Designing a minibinder against peptide deformylase

The target is peptide deformylase, the enzyme that removes the formyl group from the start of newly made bacterial proteins.

Target sequence: MIKPIVTSPLMLRAPGEDADPTDALDAQVGQDLLDTLEAHRHECVGMAANMIGVRKRIIVAVEGTRSLLMYNPEVLEGTGAYETEEGCLSLPGTRPCTRFRTIRVRYLDERGHERTGSFSGYMAQIIQHEVDHTNGILI

Starting binder, 64 residues: NFREHMETMTRAEALAALEKSPRGREARAEVEAMPQFRNARFKRSPEGSIWLFFGFLWILLAPQ

Co-folded model of the target and the binder:
């Protein structure tokens, strides 16, 4: 189901809970994220569950032409640290941040299997931003 | 608001502006390599920095 976008910093700064992709409710949140991202694909390439009002550690990011759904994403390591600036719809202005050019991410896939992915460049930057959302961190 | 003072750029204008510096050329190359960035919007700040807007997230591509 396509869900309304949450923009309240108070609601978004709450840390998310771990999710179970084999649990019917958490699987539905993953599907709602996919549906909501697709409704915004003209402008949006990544989203965390808190942006649809759910305090779960679930993100979606576009990789090439497909959407990648990640449950309990965790950045294991990063290399090539750089300084940049980011803005978020829910906060005024922009903020400086440090991001890794290349990251390794551990997550559960839609079937509940543990995966490790490597991401680089702006894809990596987007994923780091969305993982921060799952920890209640906004910048 | 920073967003409200941004000037919208076409993709062609943004890519041409990015070509003017080594850092901008690196950003351009990455943007062009990623099909998911096809529909992203480009904006320029009042001080001249170039930004990529993905709805709920925007990132700095090139300073000043």
């Amino acid at each position: 189901m396509i869900k309304p976008i949450v923009t309240s910093p108070l609601m978004l700064r709450a840390p998310g809970e771990d999710a179970d992709p084999t649990d019917a409710l958490d699987a539905q949140v993953g599907q709602d994220l996919l549906d909501t991202l697709e409704a915004h694909r003209h402008e949006c390439v990544g989203m965390a569950a808190n942006m649809i009002g759910v305090r779960k550690r679930i993100i979606v990011a576009v990789e090439g032409t497909r959407s990648l759904l990640m449950y309990n994403p965790e950045v294991l390591e990063g290399t090539g640290a750089y300084e940049t600036e980011e803005g978020c719809l829910s906060l005024p202005g922009t903020r400086p941040c440090t991001r890794f050019r290349t990251i390794r991410v551990r997550y559960l896939d839609e079937r509940g299997h543990e995966r490790t992915g490597s991401f680089s460049g702006y894809m990596a930057q987007i994923i780091q931003h969305e993982v921060d959302h799952t920890n209640g961190i906004l910048i | 608001n920073f967003r409200e003072h941004m000037e919208t750029m076409t993709r062609a204008e943004a890519l041409a502006a990015l070509e003017k510096s080594p850092r901008g050329r690196e950003a351009r190359a990455e943007v062009e390599a990623m099909p998911q960035f096809r529909n992203a919007r480009f904006k320029r700040s009042p001080e001249g920095s170039i930004w990529l807007f993905f709805g709920f997230l925007w990132i700095l591509l090139a300073p000043q």

The site spans the target's strand around E85 to G87, loops containing H42 to V45, G64 and L89, and a helix bearing Y122, I126 and H129. All structures and binding changes here are computed from modelled interfaces, not measured. Each round mutates the incumbent, the best binder so far.

Q: What comes of F to H at position 2 and F to W at position 53?

A: The variant scores level with the incumbent, which stays. Binder F2, in a loop, rests on target T94, whereas histidine only grazes G93. Either ring at strand position 53 just brushes target E43. Both positions look peripheral.

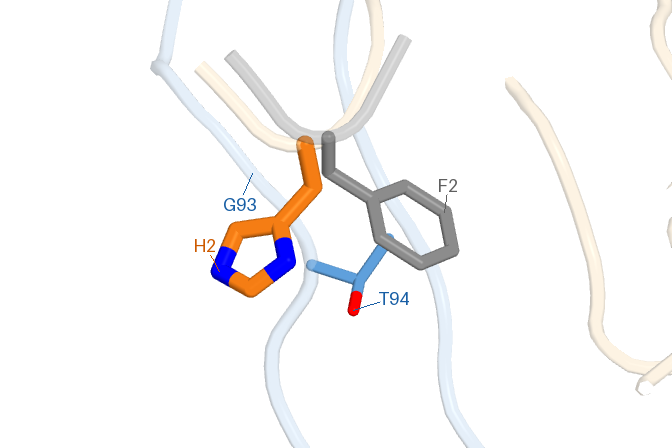
F to H at position 2 near target G93 and T94, with the old side chain gray, the new orange and the target blue. These views use one predicted model apiece and draw its polar contacts as dashes; the discussion ignores those that don't recur across predictions.

Q: How about F to W at position 2 with E to D at position 30?

A: This is expected to be a weaker binder. Tryptophan keeps target T94 and adds G93. On the binder's second helix, aspartate still touches target Y122 but loses G121 and the hydrogen bond to Y122's backbone. Its shorter reach may be responsible, though the pair is not separated.

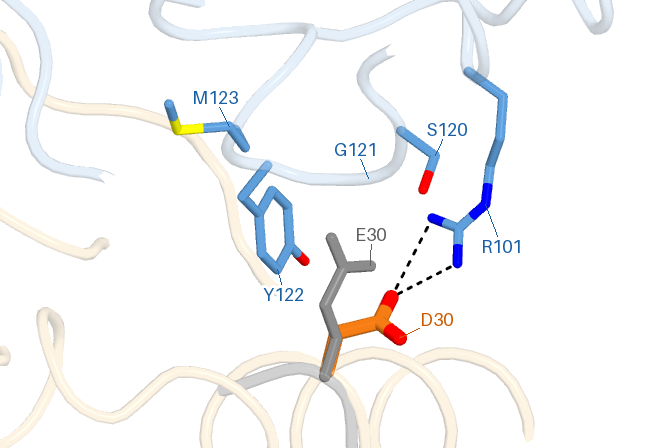
E to D at position 30, near target G121 and Y122.

Q: Suppose we make N to Q at position 1 and N to L at position 39?

A: It scores far below the incumbent. These loop asparagines only skim the target, the first at P92 and G93, the second at H42. The variant cannot be placed reliably, and such light contacts do not explain why.

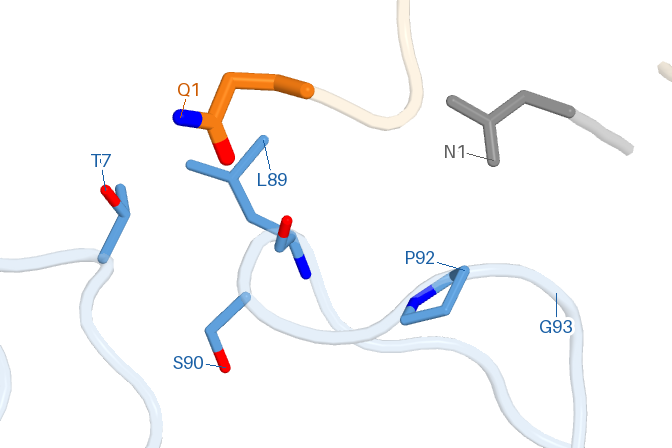
N to Q at position 1, overlaid on the earlier pose near target P92 and G93.

Q: What follows from P to A at position 35 and N to D at position 39?

A: The pair is predicted to bind worse. Alanine gives up proline's contact with target G64, and binder Q36 loses its hydrogen bond to that residue's backbone. Position 39 still skims target H42. Proline's rigidity may hold this loop in place, but the new charge could also matter.

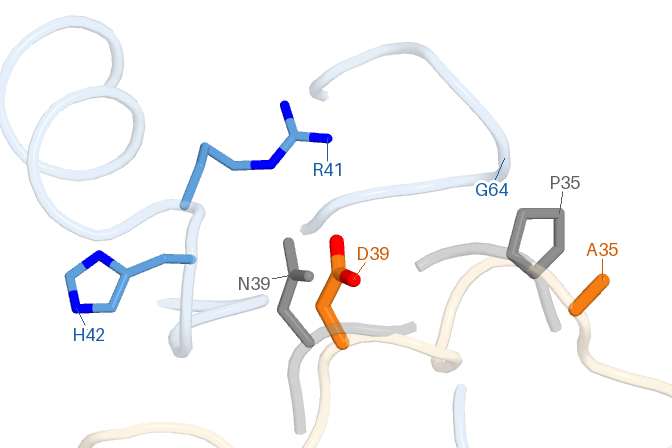
P to A at position 35 and N to D at position 39, with target H42 and G64.

Q: And F to S at position 56 with W to D at position 58?

A: We expect a much weaker binder. Loop residue F56 contacts target I5, H40, C44, M47, M51 and L89, while strand residue W58 covers target G87, C88 and L89. The replacements keep their backbone hydrogen bonds, to target L89 and G87 respectively, but shed nearly all that packing. Backbone pairing alone seems insufficient.

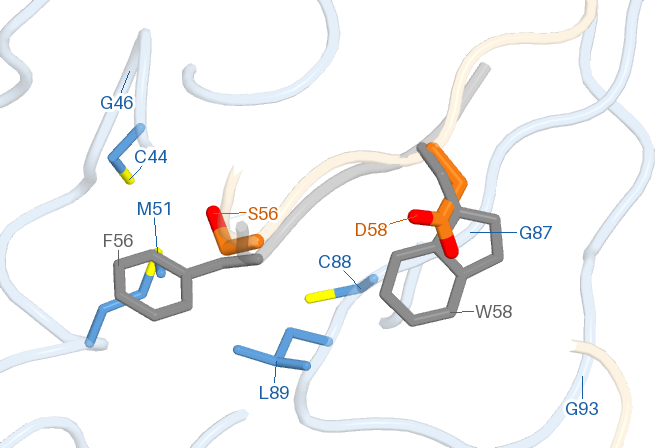
F to S at position 56 and W to D at position 58, with target M51, G87, C88 and L89.

Q: What happens with F to V at position 54 and F to N at position 56?

A: This scores above the incumbent and replaces it. Valine, on the binder's second strand, keeps target V45 but releases I126. Asparagine retains target M51, L89 and the backbone bond to L89, and binder Q36 gains target V45. Reduced packing does not explain the gain, and neither mutation can claim it alone. Since F56 is replaceable here, the previous round's loss may owe more to removing W58.

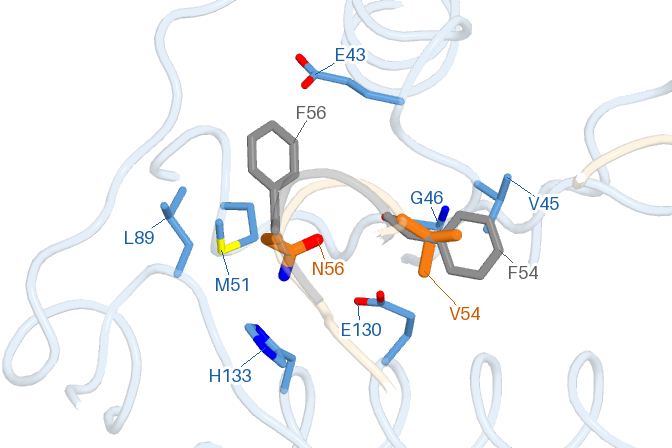
F to V at position 54 and F to N at position 56, with target V45, M51 and L89.

Q: What does Q to R at position 36 do?

A: It is predicted to bind far worse. In its loop, glutamine lies against target V45 and V62 to G64, hydrogen bonding to the backbone of V62 and G64. Arginine yields no dependable pose, perhaps because this niche suits a neutral amide over a longer, charged group.

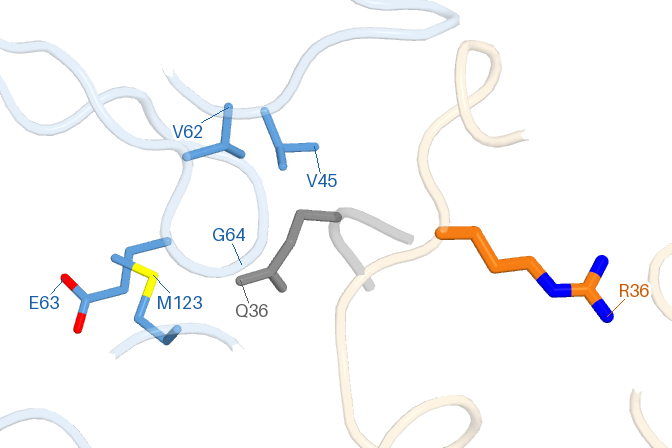
Q to R at position 36, overlaid on the earlier pose near target V45, V62 and G64.

Q: Where does I to M at position 59 take us?

A: It is expected to be a stronger binder, and becomes the incumbent. From the binder's third strand, methionine keeps target Y122 and Q125 and adds I126. An unbranched, flexible chain plausibly fits this helix face better. Binder N39 and N56 gain hydrogen bonds to the backbone of target H42 and G46 respectively, while binder R41 loses its salt bridge to target E43.

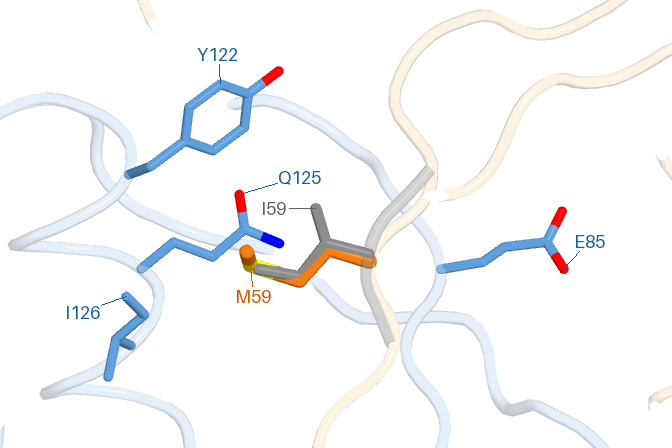
I to M at position 59, with target Y122, Q125 and I126.

Q: What of Q to D at position 36 with W to M at position 51?

A: The variant scores far below the incumbent. Binder Q36 bonds to target V62's backbone, and strand residue W51 lies across target E85, E86 and T94. No trustworthy pose emerges. Aspartate lacks glutamine's hydrogen bond donor and methionine lacks a broad ring, so either could be costly.

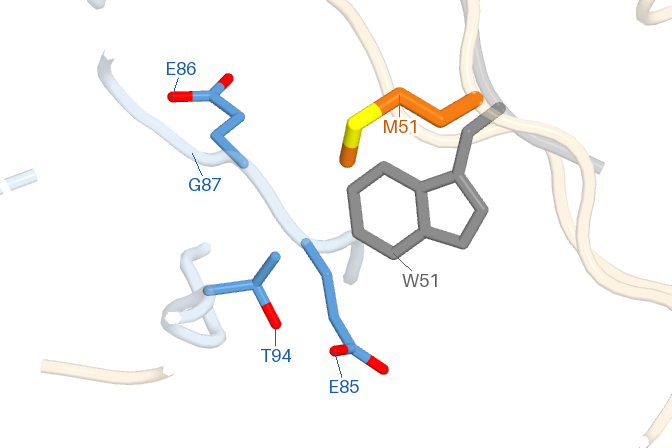
W to M at position 51, overlaid on the earlier pose near target E85, E86 and T94.

Q: Now take L to Q at position 57 and M to Y at position 59. What results?

A: Predicted binding is much worse. These strand residues meet the target's helix, leucine at I126 and H129, methionine at Y122, Q125 and I126. The new placement is uncertain. A polar amide may suit this surface poorly, or a rigid ring may crowd it.

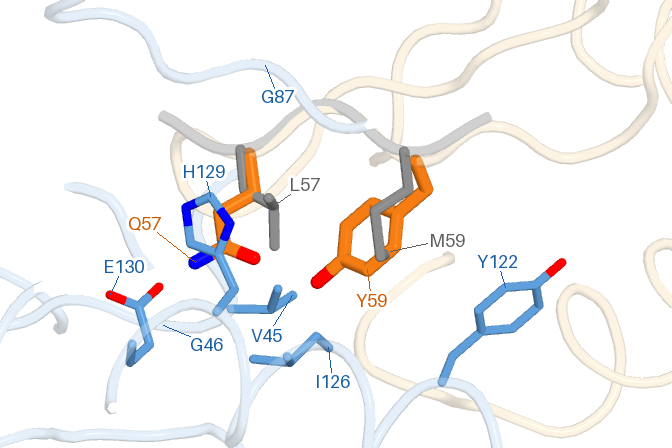
L to Q at position 57 and M to Y at position 59, overlaid on the earlier pose near target Y122, I126 and H129.

Q: How does N to F at position 39 fare?

A: It scores below the incumbent. Phenylalanine leans on target H42 instead of hydrogen bonding to its backbone, and binder N56 loses its bond to target G46. A new salt bridge from binder E30 to target R101 apparently fails to compensate.

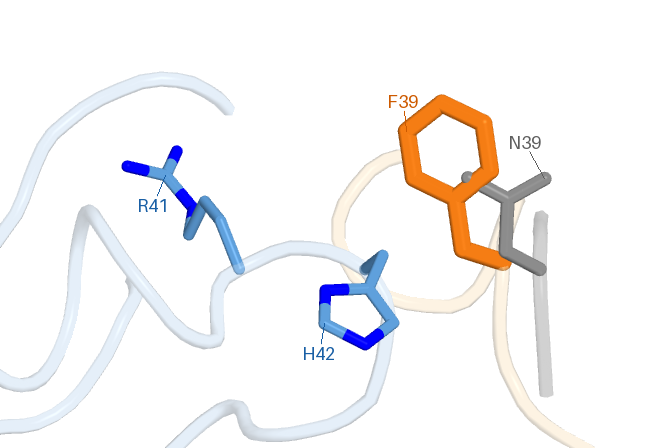
N to F at position 39, beside target R41 and H42.

Q: And P to W at position 35?

A: Tryptophan is expected to make a far weaker binder. Proline sits against target G64, whereas the variant has no clear docking position. With the earlier alanine variant, this suggests the loop benefits from proline's compact, constrained ring.

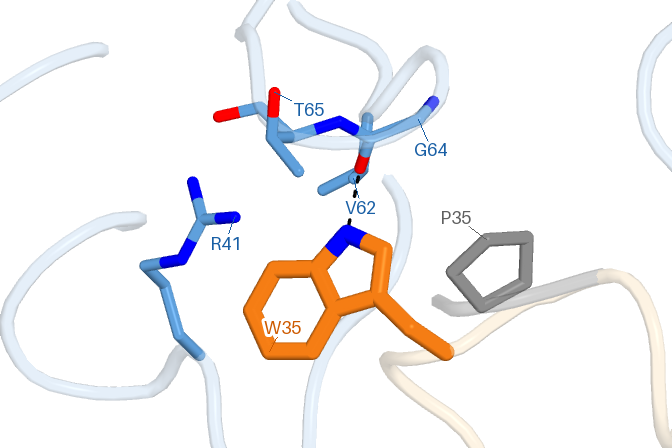
P to W at position 35, near target V62, G64 and T65.

Q: What about R to K at position 23 with M to I at position 34?

A: Together they score well below the incumbent, a large drop. Helix position 23 loses a faint touch on target E83. In the loop, isoleucine keeps target Y122 but misses M123. Binder P35's contact and the side-chain hydrogen bonds gained at binder positions 39 and 56 also vanish. Branching at 34 may shift the loop, though neither mutation is isolated.

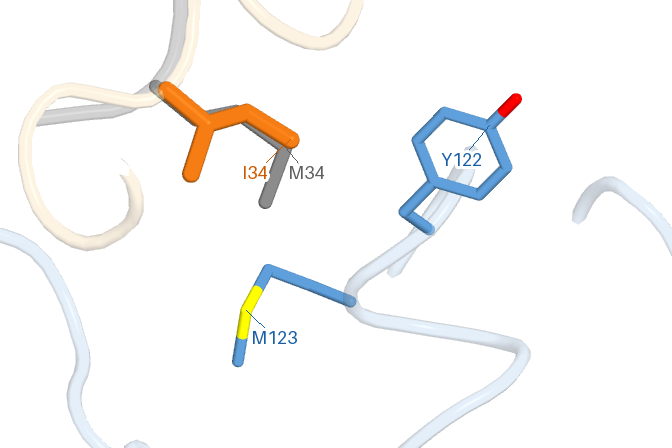
M to I at position 34, with target Y122 and M123.

Q: What follows R to K at position 41?

A: It is predicted to bind about as well, and the incumbent stays. Both positive side chains, on the binder's first strand, merely brush target E43. Binder N39's bond to target H42 disappears, so that bond alone seems dispensable.

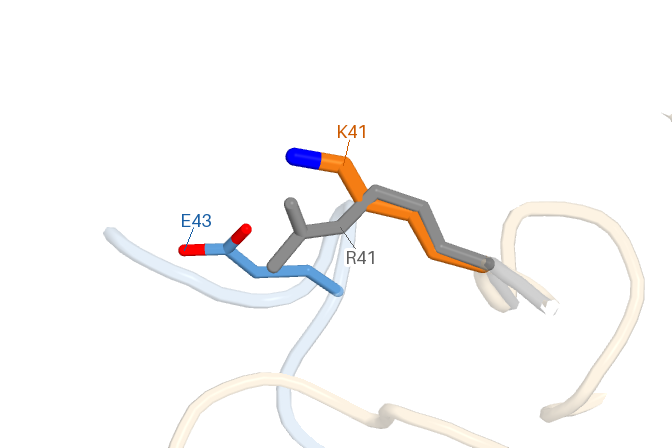
R to K at position 41, beside target E43.

Q: How do F to A at position 2 and N to S at position 39 compare?

A: They are predicted to bind worse. Alanine leaves target T94, as histidine did without penalty. Serine touches target H42 without the hydrogen bond, and binder N56 again loses its bond to target G46. The resemblance to the phenylalanine variant points tentatively to position 39.

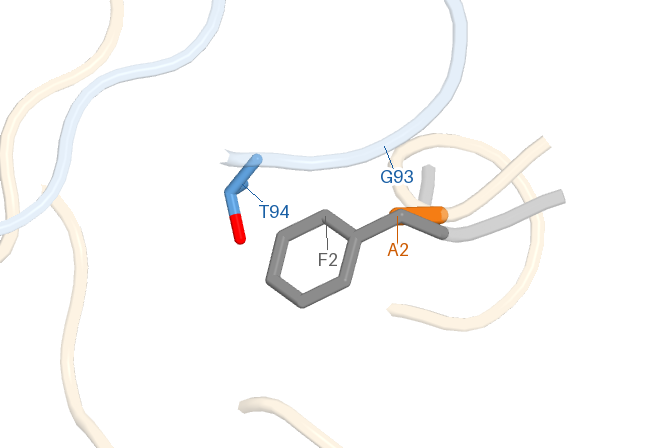
F to A at position 2, near target G93 and T94.

Q: What comes of E to L at position 30?

A: It scores far below the incumbent. Leucine touches target Y122 but loses G121 and the bond to Y122's backbone, just as aspartate did. Glutamate probably supplies both the reach and the acceptor needed at the start of this target helix.

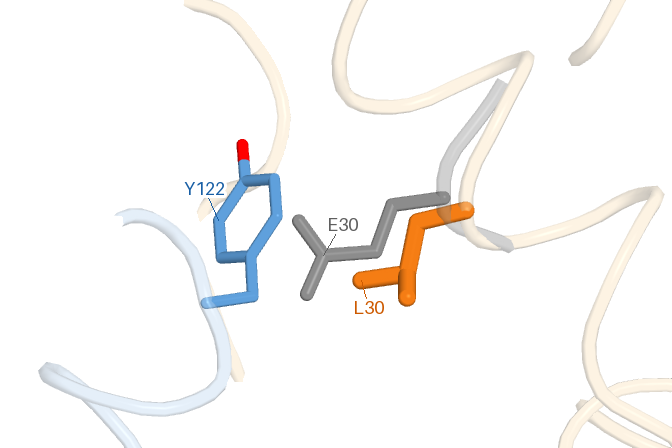
E to L at position 30, with the old binder overlaid on the new pose beside target Y122.

Q: And A to L at position 27?

A: Leucine is expected to give a much weaker binder. Alanine, on the binder's second helix, only grazes target Y122, and the variant finds no reliable pose. Extra bulk may crowd the tyrosine or disturb the binder's fold.

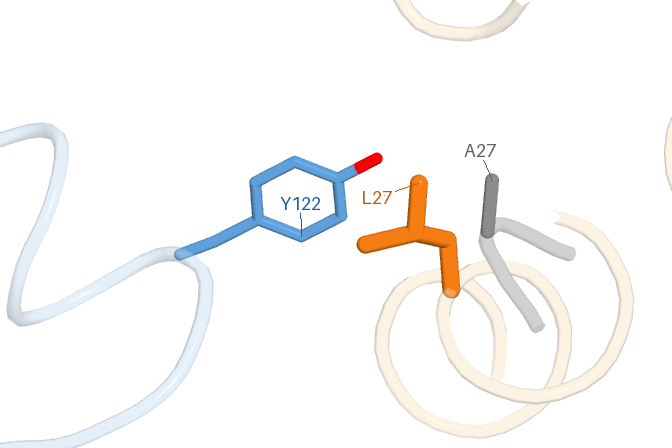
A to L at position 27, beside target Y122.

The best design carries F to V at position 54, F to N at position 56 and I to M at position 59. It scores far above the starting binder, with a confidently modelled interface.

Final sequence: NFREHMETMTRAEALAALEKSPRGREARAEVEAMPQFRNARFKRSPEGSIWLFVGNLWMLLAPQ

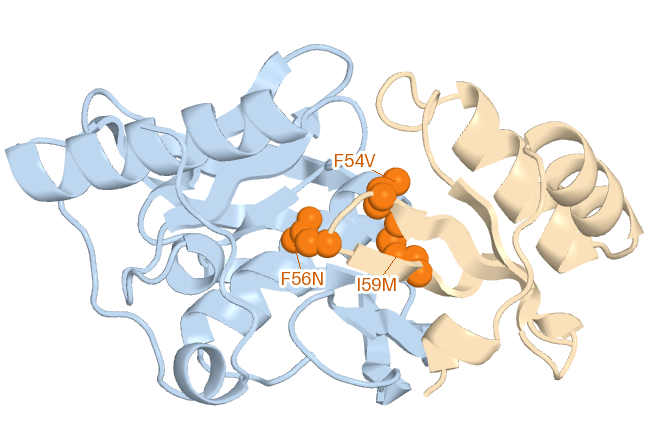
The final complex, target pale blue and binder pale orange, with side chains changed from the start as orange spheres.

What does this target want? The predictions favor backbone pairing from binder positions 55, 56, 58 and 60 to target E43, L89, G87 and E85 respectively, flanked by broad rings at binder 51 and 58. Against the target's helix, they favor nonpolar binder side chains: flexible methionines at 34 and 59, alongside F37, L57 and L61. Binder E30, Q36, N39 and N56 supply polar groups for exposed target backbone, with valine at 54 and proline at 35 providing compact packing.

The predictions argue against bulk at binder positions 27 and 35, charge at 36, and greasy replacements at 30 or 39. Binder positions 2, 41 and 53 appear to tolerate conservative changes.